Interviewer: This site mixes exposed hydrophobic side chains with a cluster of arginines, so a binder has to cover a greasy surface while accommodating the charges beside it. The target is a CBS domain-containing protein from the Asgard group, and the binder is a helical miniprotein of 64 residues.

The target sequence is: MAGSAHDMSVRDIMTSQVVTMPPDATALDVAKSMTKADISSIIVVSRERPVGIITEEDLVRRVIARELDPQTTKANQIMSSPLIHVTMDTSLTEAMRVMARSGIRRVAVLKNDSLVGIVTSRDILRWSPELIDILVESLRMKADGMQRPFDEEEEEDEVVAYGGICDNCGEYSTDLVMEDGRYLCEACRS

The starting binder is: NFLEEFGFKNPEEMLDGLLDLLERLEDIVEDIIERAPEGDREKYFEQLEAIARMIRDFFREIRQ

Here is the predicted structure of the unmutated complex.
Amino acid sequence: MAGSAHDMSVRDIMTSQVVTMPPDATALDVAKSMTKADISSIIVVSRERPVGIITEEDLVRRVIARELDPQTTKANQIMSSPLIHVTMDTSLTEAMRVMARSGIRRVAVLKNDSLVGIVTSRDILRWSPELIDILVESLRMKADGMQRPFDEEEEEDEVVAYGGICDNCGEYSTDLVMEDGRYLCEACRS
Amino acid sequence: NFLEEFGFKNPEEMLDGLLDLLERLEDIVEDIIERAPEGDREKYFEQLEAIARMIRDFFREIRQ
């Protein structure tokens, strides 16, 4: 048995109080919100639809280091989008796999297309430290140049789910998939 | 008891420190994956796996 990770889902450990900002908030507003709430990331929400994430590192790299004016640079210009997400029922193991494959340490949690939380790999490891092996294996595969080990077929969780604006039709979707350099909703791909 | 032997009063503080170390080692490994000779890479993975084992052992000793 792989331990408690198979019995727990993201809902059991996620942070449900998520600080959000609108896409036209300035980078300065974002920085002030992070400082006031003592948090290192915020979710960008447009008309109640989560579309992106900004971290403290993003402010440094995309605003300060680029010498952009924080009073005029907008959140939607510097956020990471579309938003990688999981659902409340996603297992800790699967959430850890999503984070490892995507190179991120935090992921938004949606329920019925609504933002309900955020979970970090740190949160997962506090409850299921054996899942460290997922991180180590991912790093070894990257070091060996392997993207996939020998065409494995147990990857029903290989597809990362994205939330945001479809690059073809302009509609919001929480089921965007990367296809040929574009993020497409179900109607626009295939 | 691991906490008692090292004088930690709060298991959360010790866990936070171990997770901070794990994250820093992860960043180091990612930075050098393509640059370092394979032997140097294996040394860093041995360190990463040792830290991972320490974290797992720590949890087994303090978890109910």

How do they meet?

Designer: The structures and binding effects here are all computed, and it would take experiments to confirm them. The binder's second helix runs past target Arg105, Arg122 and Arg126, while its third follows the target from Pro129 through Val136 to Ala143. Every residue we discuss with a number above 100 belongs to the target, and the others belong to the binder.

Interviewer: What happens with Glu42 to Asp and Ala52 to Leu, both in the third helix?

Designer: The pair is predicted to be harmless, ranking about level with the start, which remains the working design. The shorter Asp42 loses the salt bridge to target Arg140 and sits near the like charge of Asp144. Leu52 touches Val136 where alanine touched Ile132, while binder Leu48 loses Val136 and Phe59 gains Ile132. These gains and losses may roughly cancel.

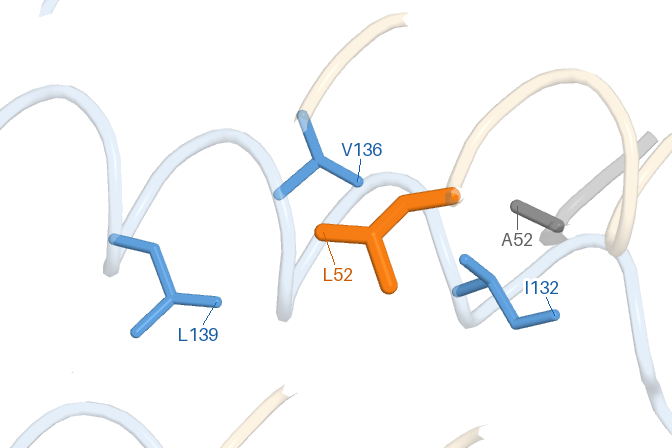
Ala52 to Leu is shown with the old side chain in gray, the new one in orange, and target Ile132, Val136 and Leu139 in blue. Dashes in these pictures mark polar contacts in a single prediction; the description keeps to bonds found in a majority of the models.

Interviewer: And Leu22 to Phe in the second helix, with Arg53 to Tyr in the third?

Designer: The modelled interaction gets stronger, and this becomes the working design. Phe22 keeps leucine's contacts with target Ile132 and Leu135 and also reaches Val136, although binder Glu26 loses Leu135. Position 53 has no lasting target contact before or after. The larger ring plausibly covers the hydrophobic patch better, but the swaps come together, so neither can take sole credit.

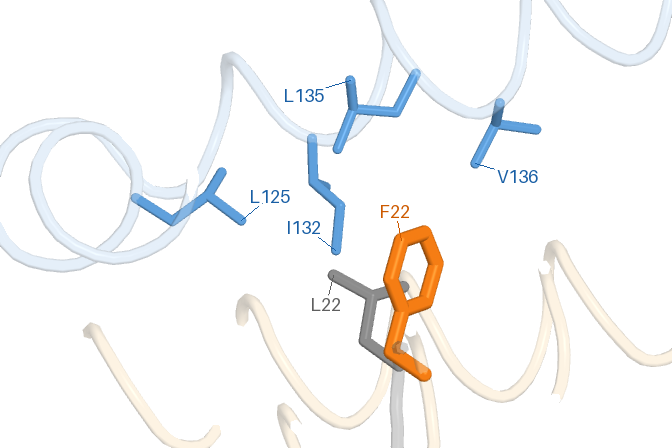
Leu22 to Phe is shown with target Leu125, Ile132, Leu135 and Val136.

Interviewer: How about Glu23 to Asp alone, in the second helix?

Designer: That candidate ranks lower and is set aside. Glu23 forms a salt bridge with target Arg122, rests against Arg105 and hydrogen-bonds to it through its own backbone. With aspartate, the binder cannot be placed reliably, so its new contacts are unknown. Since the charge is unchanged, glutamate's extra reach probably matters.

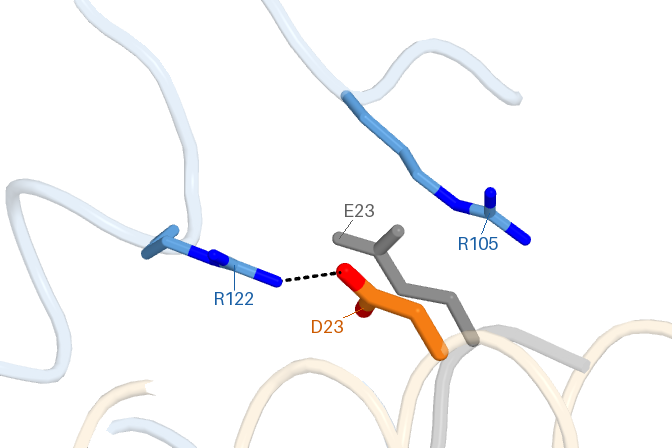
Glu23 to Asp appears beside target Arg105 and Arg122.

Interviewer: Further along that helix, what about Asp27 to Glu with Glu30 to Leu?

Designer: They are predicted to be harmful, so neither is kept. In the working design, Asp27 pairs with target Arg105 and Glu30 with Lys142. One swap lengthens an acid and the other removes a charge, and either could upset those salt bridges. The predicted arrangement is too uncertain to say which.

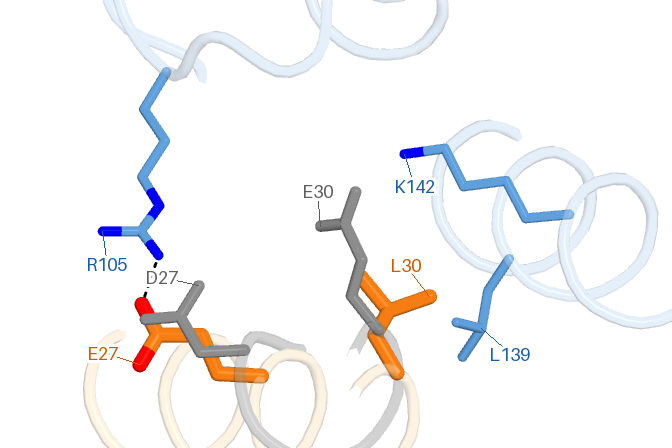
Asp27 to Glu and Glu30 to Leu are drawn with target Arg105, Leu139 and Lys142.

Interviewer: What does Phe59 to Leu do, near the end of the third helix?

Designer: The modelled interaction gets much stronger, and the swap is carried forward. Phe59 lies against target Arg126 and Pro129, whereas leucine keeps only Pro129. Elsewhere, binder Leu19 gains contact with Arg126, Phe22 with Leu125, and Val29 with Leu139, although Arg41 and Glu42 lose their polar links to the target. The benefit belongs to this single swap, perhaps because a smaller side chain lets the neighbouring helix settle closer.

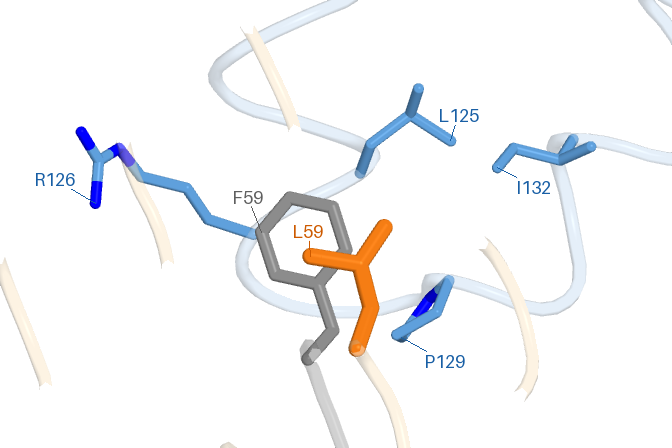
Phe59 to Leu is shown among target Leu125, Arg126, Pro129 and Ile132.

Interviewer: And Glu30 to Ala, together with Phe45 to Leu in the third helix?

Designer: This ranks lower, leaving the working design unchanged. Ala30 gives up the salt bridge to target Lys142 and only grazes Leu139. Leu45 retains Leu139 and Arg140 but no longer reaches Ala143. The recently gained contacts of binder Leu19 and Phe22 also disappear, and new ones with target Val136 and Leu139 apparently fail to compensate.

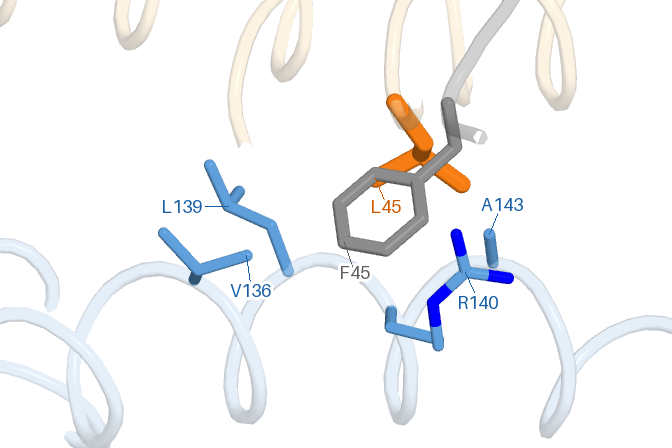
Phe45 to Leu appears with target Val136, Leu139, Arg140 and Ala143.

Interviewer: How do Leu15 to Tyr and Glu26 to Asp fare, both in the second helix?

Designer: They are predicted to be very harmful and are dropped. Leu15 rests against target Arg126, and Glu26 forms a salt bridge with Arg105. A bulky ring might crowd the first site, or a shorter acid might fit the second poorly, but there is no dependable model of this complex to check either idea.

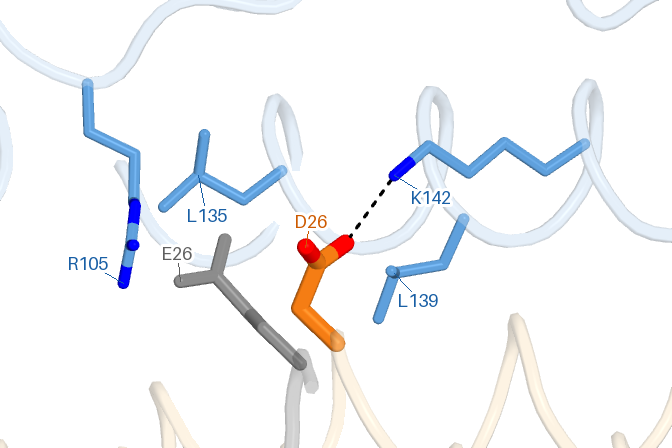
Glu26 to Asp is drawn with target Arg105, Leu135, Leu139 and Lys142.

Interviewer: What about Asp20 to Asn in the second helix and Arg41 to Tyr in the third?

Designer: That candidate ranks far lower and is not kept. Asp20 makes a salt bridge with target Arg122, while Arg41 only brushes Ala143. Neutralising the acid is the more obvious suspect, though the binder's placement becomes uncertain and the tyrosine could contribute too.

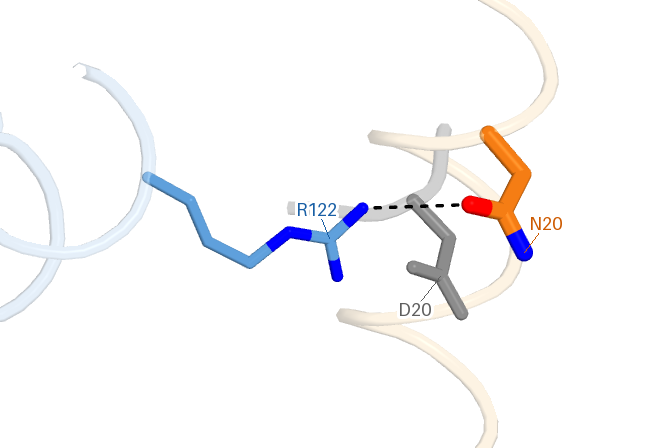
Asp20 to Asn is shown beside target Arg122.

Interviewer: Suppose the swaps are Leu15 to Gln and Glu26 to Gln?

Designer: These are predicted to be helpful, and both join the working design. Gln15 still lies along target Arg126 and adds hydrogen bonds to its side chain and backbone, which leucine's side chain cannot make. Gln26 trades the salt bridge with Arg105 for simple contact, and binder Glu30 takes up a salt bridge with that arginine. The pair may therefore add hydrogen bonding while keeping Arg105's charge balanced.

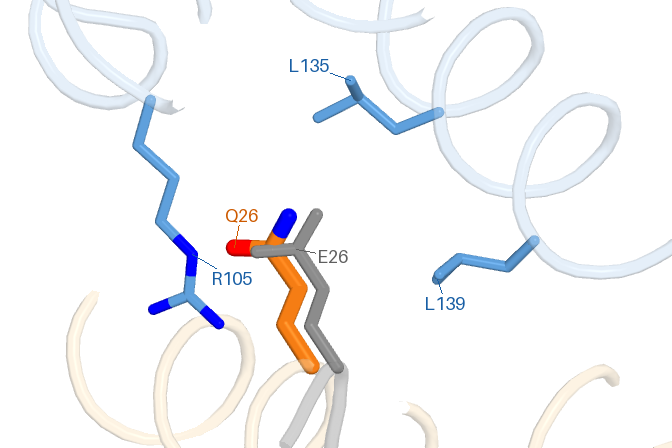
Glu26 to Gln appears with target Arg105, Leu135 and Leu139.

Interviewer: What comes of Leu19 to Gln, Gln26 to Met and Ile33 to Glu in the second helix, plus Arg56 to Trp in the third?

Designer: The modelled interaction gets much weaker, and none is adopted. Leu19 normally nestles among target Arg122, Leu125 and Arg126, Gln26 touches Arg105, and Ile33 meets Lys142 and Ala143. Arg56 contacts Glu130 and Ile132 and pairs with Asp133. Making hydrophobic positions polar while removing a salt bridge could be costly, but without a trustworthy structure the causes cannot be separated.

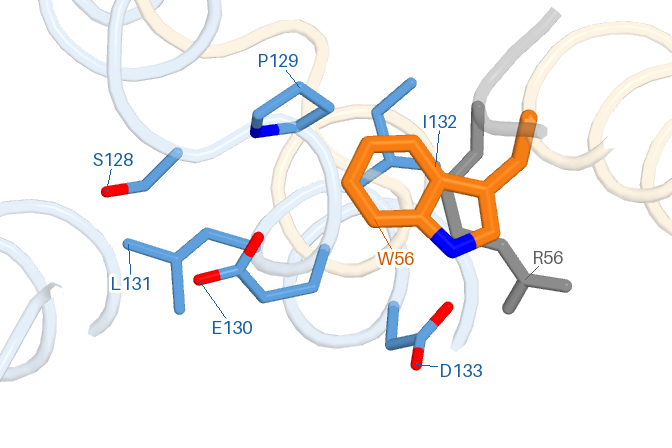
Arg56 to Trp, with the candidate laid onto the earlier design's pose, is shown near target Pro129, Glu130, Ile132 and Asp133.

Interviewer: And Gln15 to Asn, with Glu38 to Arg, Glu49 to Arg and Tyr53 to Lys in the third helix?

Designer: The set ranks far lower and is discarded. The shorter Asn15 loses the hydrogen bonds to target Arg126. Arg49 finds a salt bridge with Glu137, but puts positive charge beside Arg140, the former partner of Glu49. Positions 49 and 53 both lose Val136. Arg38 gains a hydrogen bond to the backbone of Asp144, seemingly too little to offset these losses.

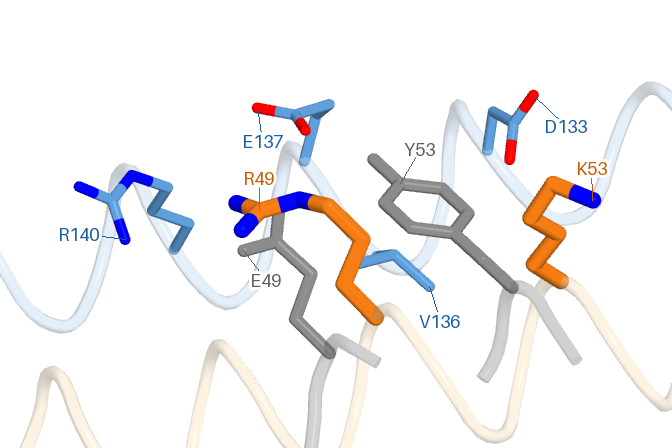
Glu49 to Arg and Tyr53 to Lys are drawn with target Asp133, Val136, Glu137 and Arg140.

Interviewer: How about Leu19 to Lys, Glu23 to Met and Asp27 to Glu, with Arg60 to Lys in the third helix?

Designer: The combination is predicted to be very harmful, so the working design stands. Lys19 would bring positive charge to leucine's place beside target Arg122 and Arg126, just as Met23 removes an acidic partner of Arg122. The other swaps alter residues that meet Arg105 and Pro129. Repulsion is a reasonable guess, although no reliable binding geometry emerges.

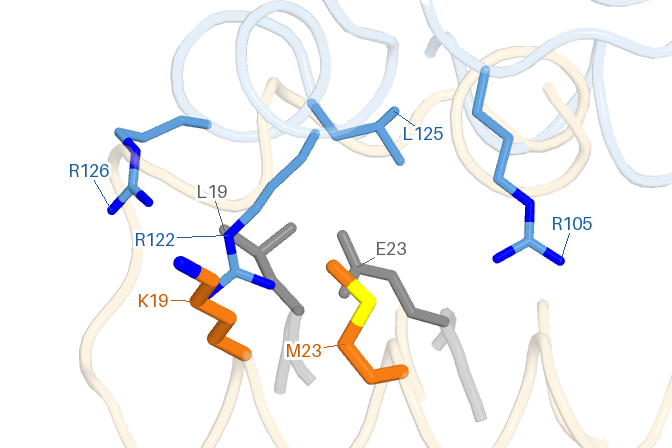
Leu19 to Lys and Glu23 to Met, with the candidate laid onto the earlier design's pose, appear with target Arg105, Arg122, Leu125 and Arg126.

Interviewer: What happens with Leu19 to Trp and Val29 to Ile, both in the second helix?

Designer: The modelled interaction becomes far weaker, and neither stays. Trp19 keeps target Arg122 and Leu125 but exchanges Arg126 for Ile132, and Ile29 loses valine's steady contact with Leu139. Binder Gln15 loses its hydrogen bond to the Arg126 backbone, and Asp16 its hydrogen bond and salt bridge to Arg122. The added bulk seems to shift the helix away from these polar partners.

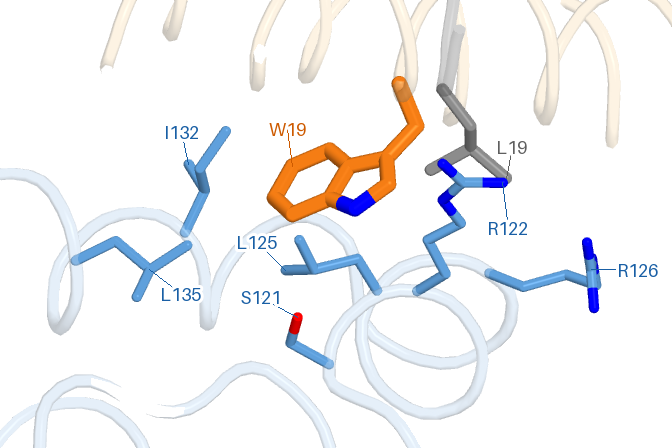
Leu19 to Trp is shown among target Arg122, Leu125, Arg126 and Ile132.

Interviewer: Across both helices, what about Asp16 to Asn, Val29 to Ala, Phe45 to Met and Arg63 to Gln?

Designer: This candidate ranks higher and becomes the working design. Asn16 gives up salt bridges to target Arg122 and Arg126, but hydrogen-bonds to Arg126 and keeps its own backbone's bond to Arg122. Ala29 still touches Leu139. Met45 holds Leu139 and Ala143 while releasing Val136 and Arg140. Gln63 stays against Pro129 and adds hydrogen bonds to the backbone of Arg126 and Trp127. Those bonds may outweigh the losses, though no swap is isolated.

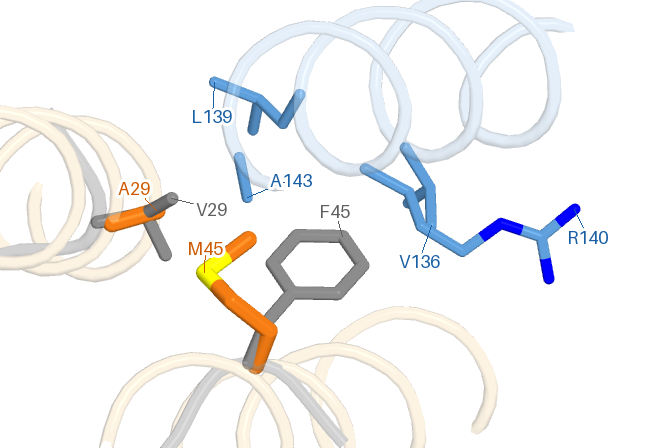
Phe45 to Met and Val29 to Ala are drawn with target Val136, Leu139, Arg140 and Ala143.

Interviewer: And Arg56 to Lys with Arg60 to Met?

Designer: They are predicted to be harmless, with essentially the same ranking, and are not carried forward. Lys56 preserves the salt bridge to target Asp133 and the contacts with Glu130 and Ile132, losing Pro129. Met60 keeps its position's contact with Pro129 and adds Glu130. Either positive side chain appears able to partner Asp133.

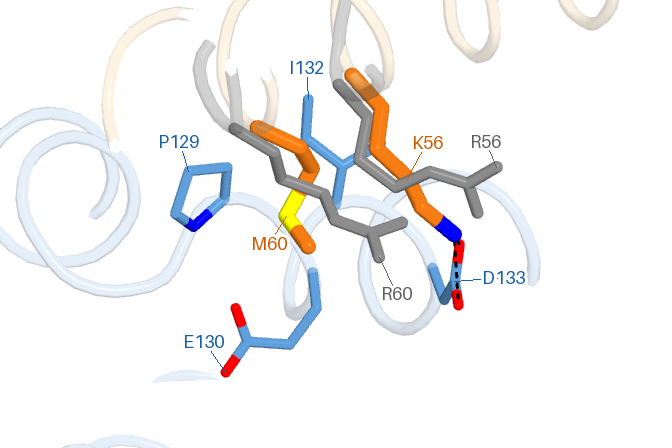
Arg56 to Lys and Arg60 to Met appear with target Pro129, Glu130, Ile132 and Asp133.

Interviewer: Which design comes out best overall?

Designer: The one carrying Gln15, Asn16, Phe22, Gln26, Ala29, Met45, Tyr53, Leu59 and Gln63. It ranks far higher than the start, and its interface is predicted with confidence.

Its sequence is: NFLEEFGFKNPEEMQNGLLDLFERLQDIAEDIIERAPEGDREKYMEQLEAIAYMIRDFLREIQQ

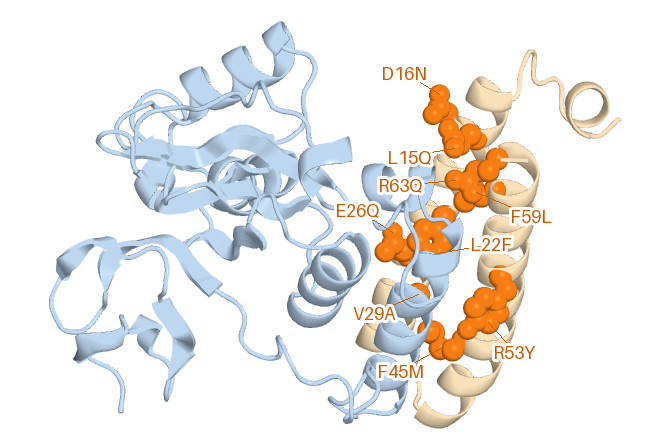
The whole final complex shows the target in pale blue and the binder in pale orange, with side chains that differ from the start as orange spheres.

Interviewer: So what does this target want from a binder?

Designer: The predictions favor a hydrophobic centre with carefully sized side chains. That means binder Leu19 against target Leu125 and the neighbouring arginines, Phe22 over Ile132 and Leu135, and Ala29, Ile33 and Met45 around Leu139, with Glu49 and Tyr53 covering Val136. Leucine rather than phenylalanine at 59, beside Pro129, is the clearest individual gain.

Around that centre, they favor acids at binder positions 20 and 23 for Arg122, and at 27 and 30 for Arg105, with a positive residue at 56 for Asp133. Neutral amides at 15, 16 and 63 supply hydrogen bonds around Arg126, so not every salt bridge needs preserving.

They disfavor shortening Glu23. With less certainty, because the swaps come in groups, they also argue against neutralising Asp20, shortening Gln15, putting a polar or very bulky residue at 19, and placing positive charge beside the target's arginines.